# Side-chain chemistry of a minibinder against a ricin B lectin domain

A site made mostly of loops poses an awkward chemical problem: its hydrophobic side chains lie among exposed backbone groups, and a binder must cover the former without leaving the latter short of hydrogen bonds. Here the site belongs to a ricin B lectin domain-containing protein from Mycobacteriaceae, and the binder is a helical miniprotein of 72 residues. All structures and binding effects described below come from computation rather than experiment.

Target sequence: MARNVVSGTPCTPSPSFVFGMDAQNATLICAASGVWMPTGPLVGEAQVALPCSTPGTTAQQRWAGNEWQTKVPGVPLQCTGPAGISTWTHFAPA

Starting binder: SNMSREEFARKVNIIRQIIIRLLRKGASSRELERPRNMLKRIIKRYGPPPGSREALDLLVNGKEEEILSAIN

The two are predicted to dock like this:
Amino acid sequence: MARNVVSGTPCTPSPSFVFGMDAQNATLICAASGVWMPTGPLVGEAQVALPCSTPGTTAQQRWAGNEWQTKVPGVPLQCTGPAGISTWTHFAPA
Amino acid sequence: SNMSREEFARKVNIIRQIIIRLLRKGASSRELERPRNMLKRIIKRYGPPPGSREALDLLVNGKEEEILSAIN
Repeated sequence: MARNVVSGTPCTPSPSFVFGMDAQNATLICAASGVWMPTGPLVGEAQVALPCSTPGTTAQQRWAGNEWQTKVPGVPLQCTGPAGISTWTHFAPA
Repeated sequence: SNMSREEFARKVNIIRQIIIRLLRKGASSRELERPRNMLKRIIKRYGPPPGSREALDLLVNGKEEEILSAIN
């Protein structure tokens, strides 16, 4: 996670997207456009494809080791979908 | 038994959708009992996944009006 970043400033998306925080601890995502953009509050760890409560919130992927879907730890996730059927999903690639 | 994480996610999401579909159709609490109990047993056996506790607790233990409010 990058600290003290500013919305609208340049960033380099890694092979997996990365979160940042501004001086007010607002959550930013390094967008495919190459700039820091606002996103929803980071609420903790989650597992991709599983249910979430509040669309727009964000989390970091938790892996319980090197199982079948183990990827880079801390991959950004977003709660997407209609309320009541929302799930943790990856941010869209460039 | 060893359910894959993908298979676990699929089963949980299917049961979630069943509960929501029944609620939207005005199904009785008795008709909701079976899918809610299935979900409860799966969570009891495998533990609540990270980041899903609140959403699943609502479906398993929440009042029907609370669930409807959350999905509307």

Every substitution is made in the binder, and each mutant is compared with the parent sequence, the best design up to that point.

## Helices 1 and 3

Arg16Gln is predicted to weaken binding severely. In the parent sequence, this helix 1 arginine lies against the target's Pro51 and Ile85 and hydrogen bonds to the backbone of Cys52, Gly84 and Ser86. The mutant cannot be placed reliably on the target. Glutamine also donates hydrogen bonds, but is probably too short to bridge these loops.

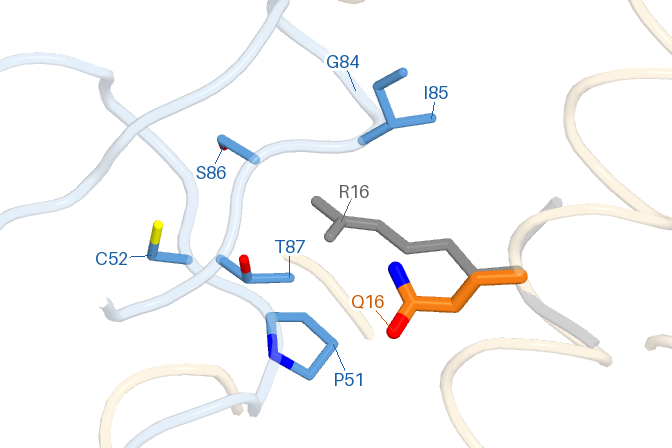
Arg16Gln overlaid on the parent pose near target Pro51, Cys52 and Gly84 to Thr87, with the old side chain gray, the new one orange and target residues blue. Dashes in these pictures mark polar contacts in a single prediction; the description keeps to bonds found in a majority of the models.

Leu56Met, in helix 3, gives a much poorer predicted binder. The leucine rests on target Pro51, whereas the methionine mutant has no dependable pose. Since both residues are hydrophobic, the branched shape of leucine may be what matters.

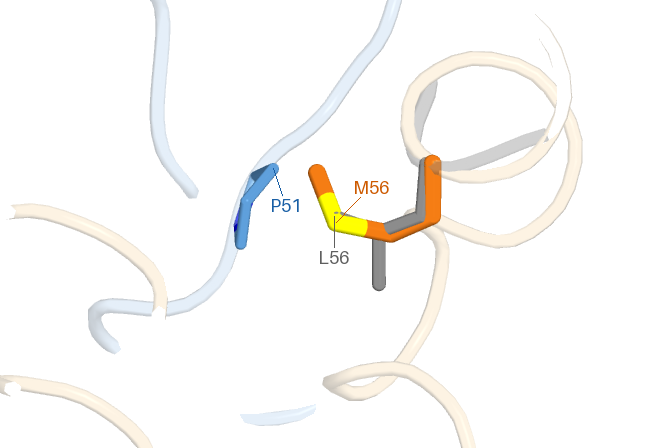
Leu56Met superimposed on the parent pose beside target Pro51.

Arg16Met brings a large predicted loss, and the complex is again too uncertain to interpret. Methionine resembles the aliphatic stem of arginine but offers no donors to the target's backbone, which suggests that the stem alone is insufficient.

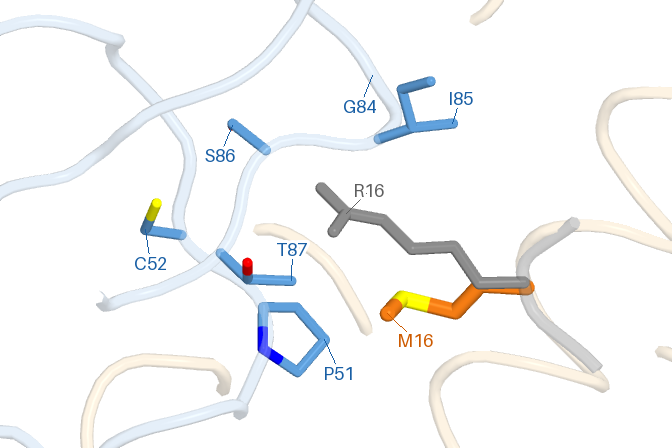
Arg16Met overlaid on the parent pose among target Pro51, Cys52 and Gly84 to Thr87.

Arg5Phe is predicted to strengthen binding. The binder gives up a salt bridge to target Glu67, and the new ring settles against target Gln47, Leu50 and Trp68. Binder Phe8 now reaches Trp68 too, although Ala9 leaves Leu50. Burying this hydrophobic patch is plausibly worth more than an ion pair that competes with water. The mutant becomes the parent sequence.

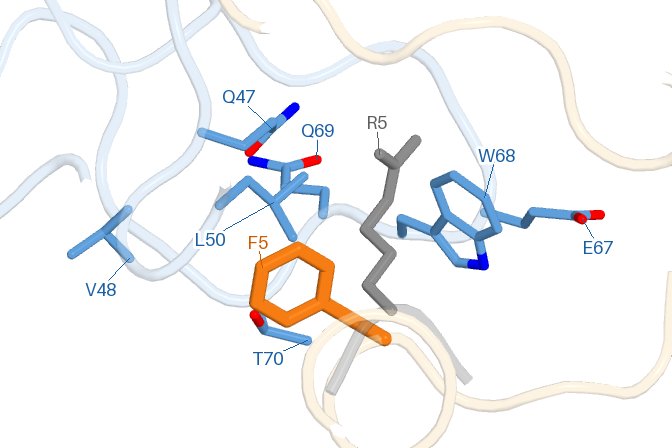
Arg5Phe with target Gln47, Leu50, Glu67 and Trp68.

With Arg16Tyr, predicted binding diminishes sharply. The ring still covers target Pro51 and Ile85 and hydrogen bonds to Gly84, but the bonds to Cys52 and Ser86 disappear. Binder Phe5 also loses target Leu50, and binder Ile20 loses Gly84. A rigid ring tipped with a hydroxyl seems a poor replacement for a flexible chain ending in a guanidinium group.

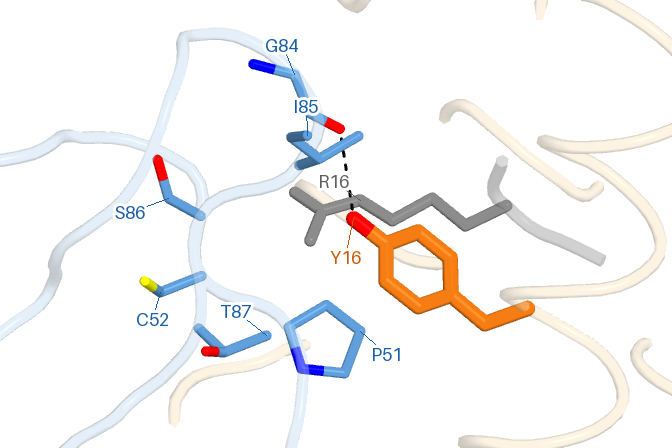
Arg16Tyr beside target Pro51, Cys52, Gly84, Ile85 and Ser86.

## The loop before helix 3 and the surrounding helices

Pro50Arg is a poorer predicted binder. The loop proline nestles against target Ala46, Gln47 and Arg62, while arginine only grazes Val43 and Glu45. Binder Ser52 also stops pressing on target Pro51. The likely cost is the loss of a compact ring that both fills the space and stiffens the loop.

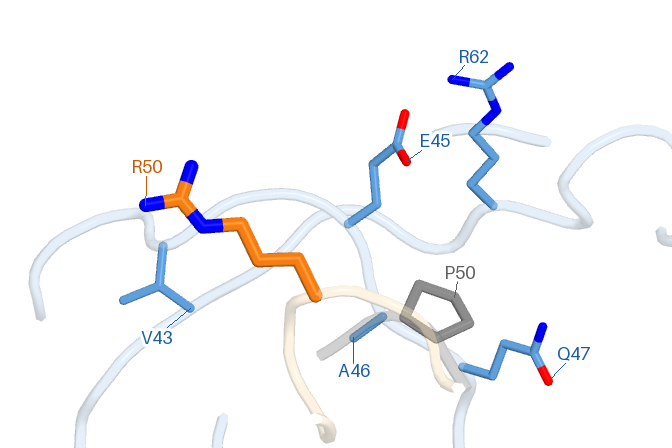
Pro50Arg near target Val43, Glu45, Ala46, Gln47 and Arg62.

Ala55Leu leaves predicted binding essentially unchanged. Like alanine, leucine touches target Pro51 and Cys52, but the backbone hydrogen bond to Ser53 goes, as does binder Leu56's contact with Pro51. Binder Asn13 and Gln17 gain contacts with target Pro51 and Ile85, respectively. These changes apparently balance, and the parent sequence keeps alanine.

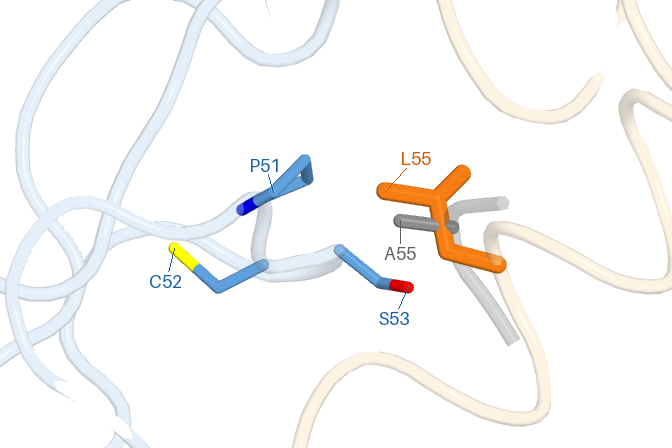
Ala55Leu against target Pro51, Cys52 and Ser53.

Ile20Asn is predicted to diminish binding greatly, leaving no trustworthy pose. The isoleucine, in helix 1, lies against target Gly84. So modest a contact hardly explains the result, and asparagine may also disturb the binder itself, being polar and poorly suited to helices.

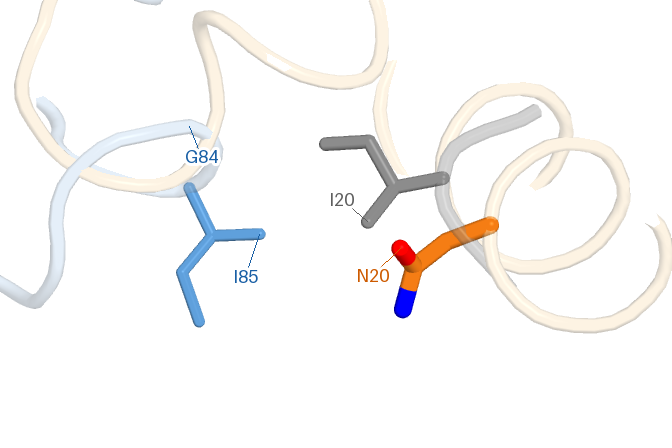
Ile20Asn superimposed on the parent pose near target Gly84 and Ile85.

A large predicted loss follows from Ala55Tyr, for which no convincing complex emerges. The space beside target Pro51 and Cys52 accepts alanine or leucine, but is probably too tight for a long, rigid aromatic group.

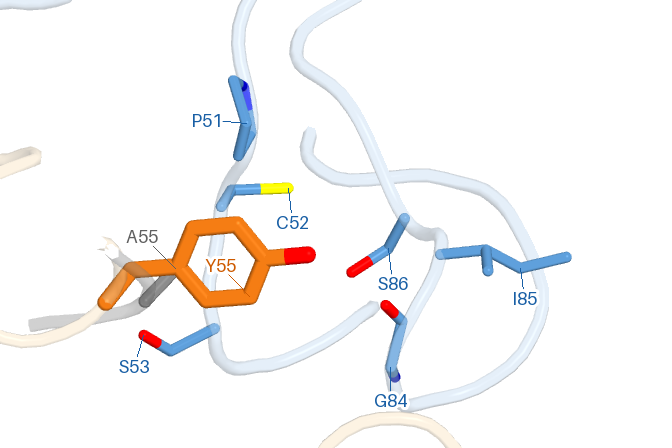
Ala55Tyr overlaid on the parent pose near target Pro51 to Ser53 and Gly84 to Ser86.

Leu56Trp is predicted to weaken binding substantially. Where leucine meets target Pro51, tryptophan finds no consistent partner. Binder Pro50 also parts from target Gln47, and binder Ala55 from Cys52. Together with the methionine result, this points to a requirement for shape as well as hydrophobicity.

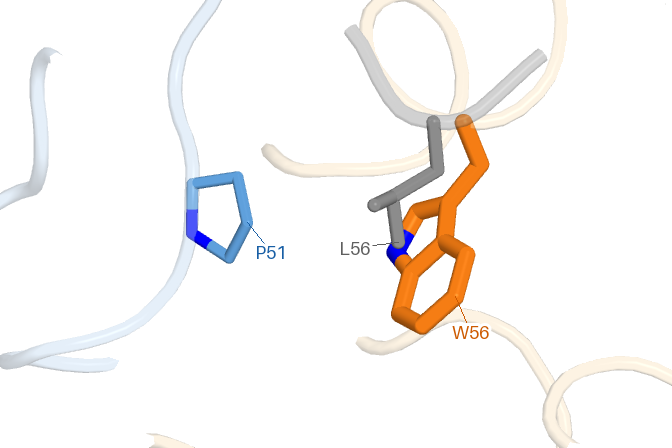
Leu56Trp beside target Pro51.

Gly51Ala yields a far poorer predicted binder. The loop glycine's backbone hydrogen bonds to target Trp88 and to the backbone of Glu45. Alanine keeps the Glu45 bond and touches Ala46 and Trp88, but no longer hydrogen bonds to the latter. Further away, binder Arg16 loses its bond to target Cys52, and binder Phe8 leaves Trp68. Even a methyl group appears enough to shift the binder's seating.

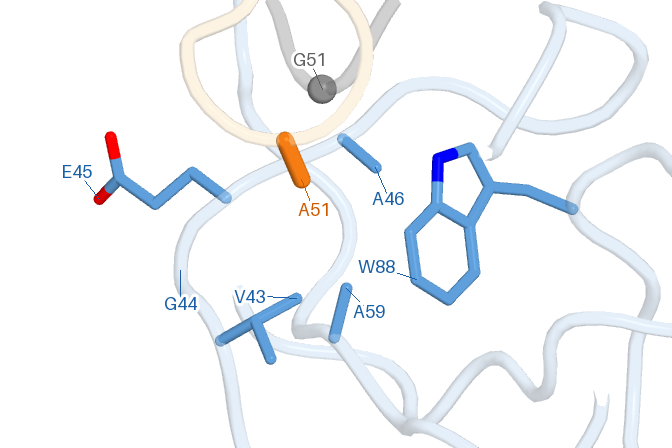
Gly51Ala with target Glu45, Ala46 and Trp88.

## The aromatic patch and the loops around target Pro51

Phe8Asn is predicted to weaken binding. The helix 1 phenylalanine covers target Leu50 and Trp68, whereas asparagine makes no lasting contact. Binder Ala9 regains Leu50, but presumably cannot replace the surface buried by a ring.

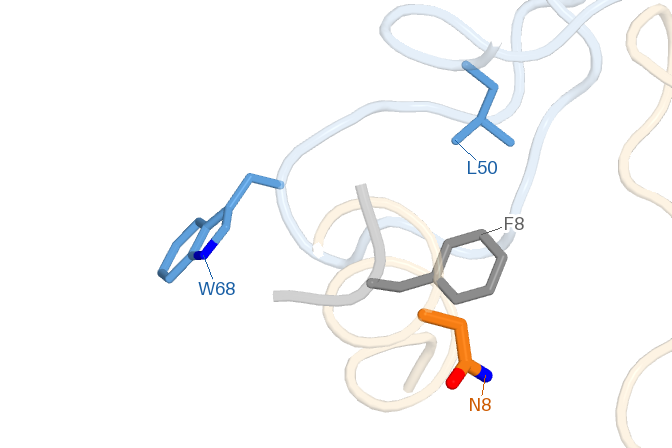
Phe8Asn near target Leu50 and Trp68.

Arg16Met, now made in the parent sequence carrying Phe5, gives a predicted loss. This time a pose is available: methionine retains the contacts with target Pro51 and Ile85 but none of arginine's hydrogen bonds. Binder Leu59 reaches Ile85, while binder Gly51 loses its bond to target Glu45. The missing donors are a likely cause, though not the whole account of this position, since tyrosine keeps the Gly84 bond and fares worse.

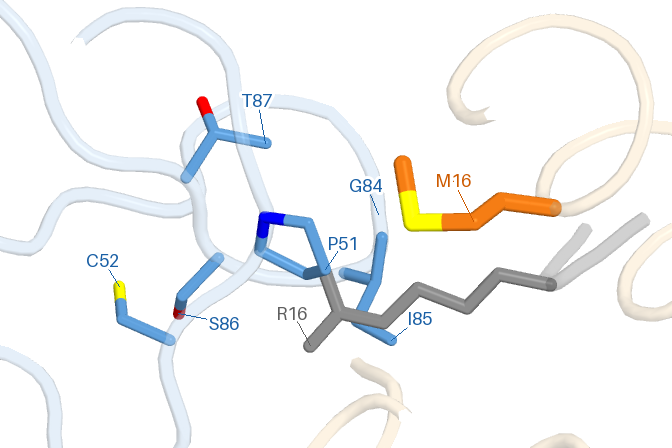
Arg16Met among target Pro51, Cys52, Gly84, Ile85 and Ser86.

For Ser52Lys the predicted loss is large, and the binder's position becomes uncertain. The loop serine sits against target Pro51 and hydrogen bonds to its backbone. Lysine probably cannot reproduce such a short-range bond or fit the same space.

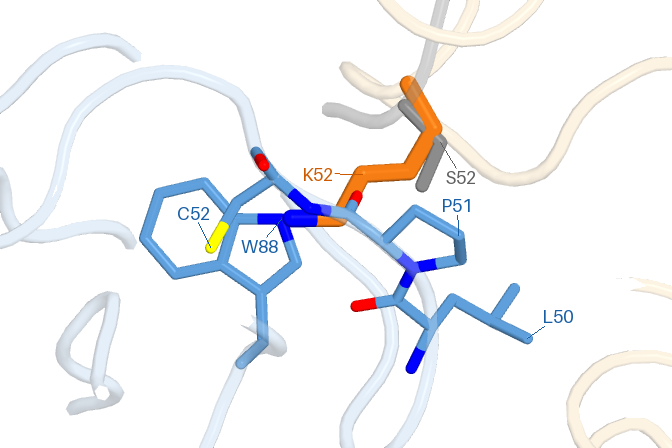
Ser52Lys overlaid on the parent pose near target Leu50, Pro51, Cys52 and Trp88.

Ile71Met, in helix 4, is predicted to boost binding. Isoleucine packs against target Ala83 and Gly84, which methionine merely brushes, so local contacts do not explain the gain. Elsewhere, binder Phe8, Pro49 and Pro50 all engage target Trp63, while binder Pro50 releases Gln47 and Arg62, and binder Ile20 releases Gly84. The benefit may come from a small rearrangement that buries Trp63. Met71 joins Phe5 in the parent sequence.

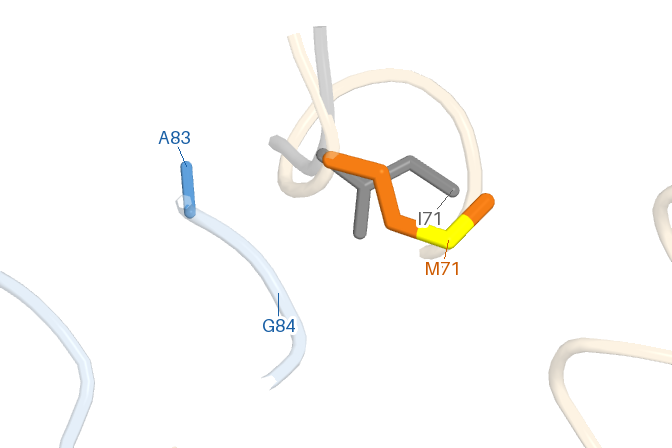
Ile71Met beside target Ala83 and Gly84.

Ser52Pro is predicted to diminish binding drastically and gives no reliable pose. Proline has neither a hydroxyl nor a backbone NH to donate to target Pro51, and it constrains the loop. As with lysine, loss of the serine's close hydrogen bond is a reasonable explanation.

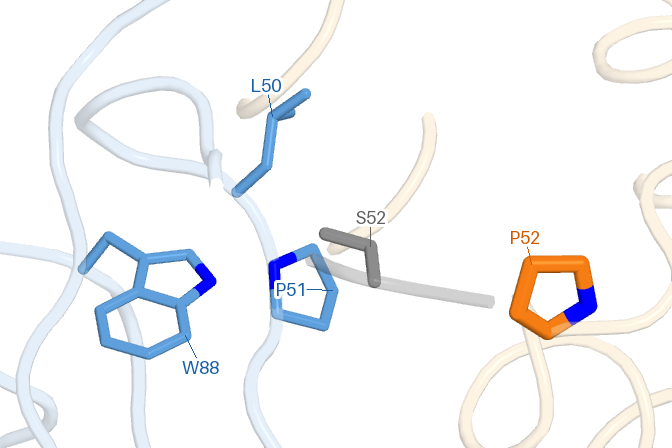
Ser52Pro superimposed on the parent pose near target Leu50, Pro51 and Trp88.

Glu54Pro makes a much poorer predicted binder. The glutamate only skims target Ser53, and proline has no stable contact. Yet distant contacts vanish: binder Phe5 and Phe8 leave target Trp68, and Phe8 also leaves Trp63. Proline may distort the start of helix 3 and thereby change how the whole binder sits.

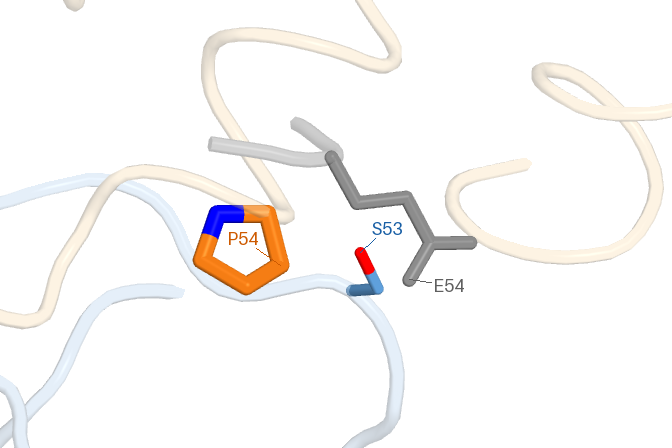
Glu54Pro next to target Ser53.

Phe5Ala is predicted to weaken binding greatly. In place of a ring spanning target Gln47, Leu50 and Trp68, a methyl group scarcely reaches Gln47 and Gln69. Binder Phe8 and Tyr46 also lose Trp68, and binder Arg16 its bond to Cys52, despite a new backbone bond between binder Ala70 and target Gly84. The earlier predicted gain at this position therefore seems to reflect the ring itself more than the removal of arginine.

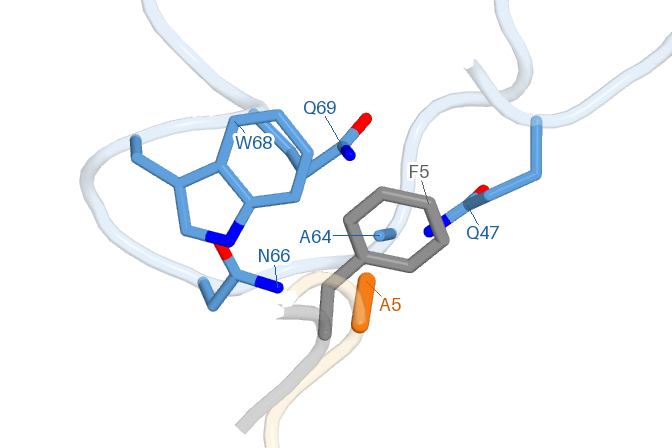
Phe5Ala with target Gln47, Trp68 and Gln69, the parent binder overlaid on the mutant's pose.

Pro49Lys incurs a large predicted loss, with no well-defined complex. The loop proline lies on target Leu50 and Trp63. A flexible, charged lysine is likely to match this hydrophobic surface poorly and to loosen the loop.

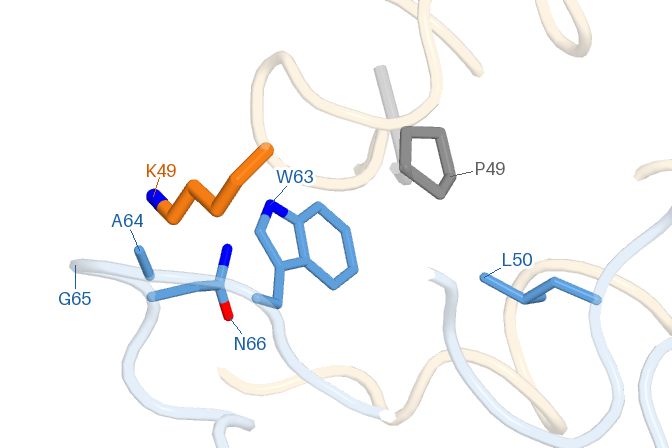
Pro49Lys overlaid on the parent pose near target Leu50 and Trp63 to Asn66.

## The interface as a whole

The best design, Arg5Phe/Ile71Met, is a far better predicted binder than the starting sequence, and its interface is modelled with confidence.

Final binder: SNMSFEEFARKVNIIRQIIIRLLRKGASSRELERPRNMLKRIIKRYGPPPGSREALDLLVNGKEEEILSAMN

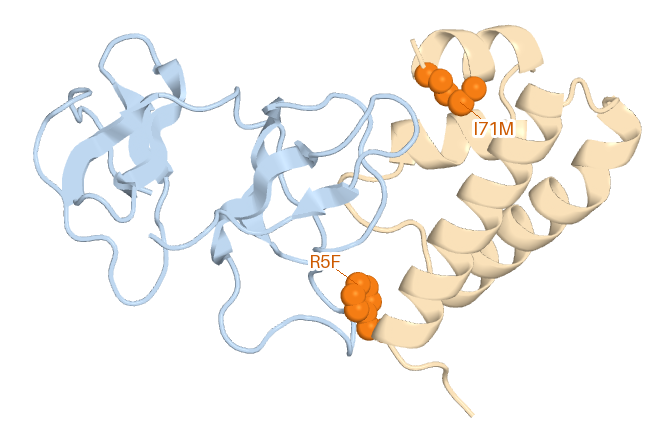
The final complex, with the target pale blue, the binder pale orange and the side chains that differ from the start as orange spheres.

The predictions favor a binder that covers the target's hydrophobic side chains while satisfying its loop backbone. Phenylalanines at binder positions 5 and 8, assisted by Tyr46 and the prolines at 49 and 50, cover target Leu50, Trp63 and Trp68. Arginine at binder position 16 outperforms every replacement tried, probably because it combines packing on target Pro51 and Ile85 with hydrogen bonds to the backbone of Cys52, Gly84 and Ser86. Binder Val12 and Asn13 add contacts with target Pro51 and Ala49, although neither is tested by substitution.

Where the binder's loop and helix 3 meet the target, the predictions favor close fit: glycine at 51, serine at 52, alanine or leucine at 55, and leucine at 56. At the margin, isoleucine is preferred to asparagine at 20 and methionine to isoleucine at 71, perhaps for indirect reasons. They disfavor small or polar replacements for the phenylalanines, long charged side chains in the loop, bulky aromatics at 55 and 56, and new prolines at 52 and 54.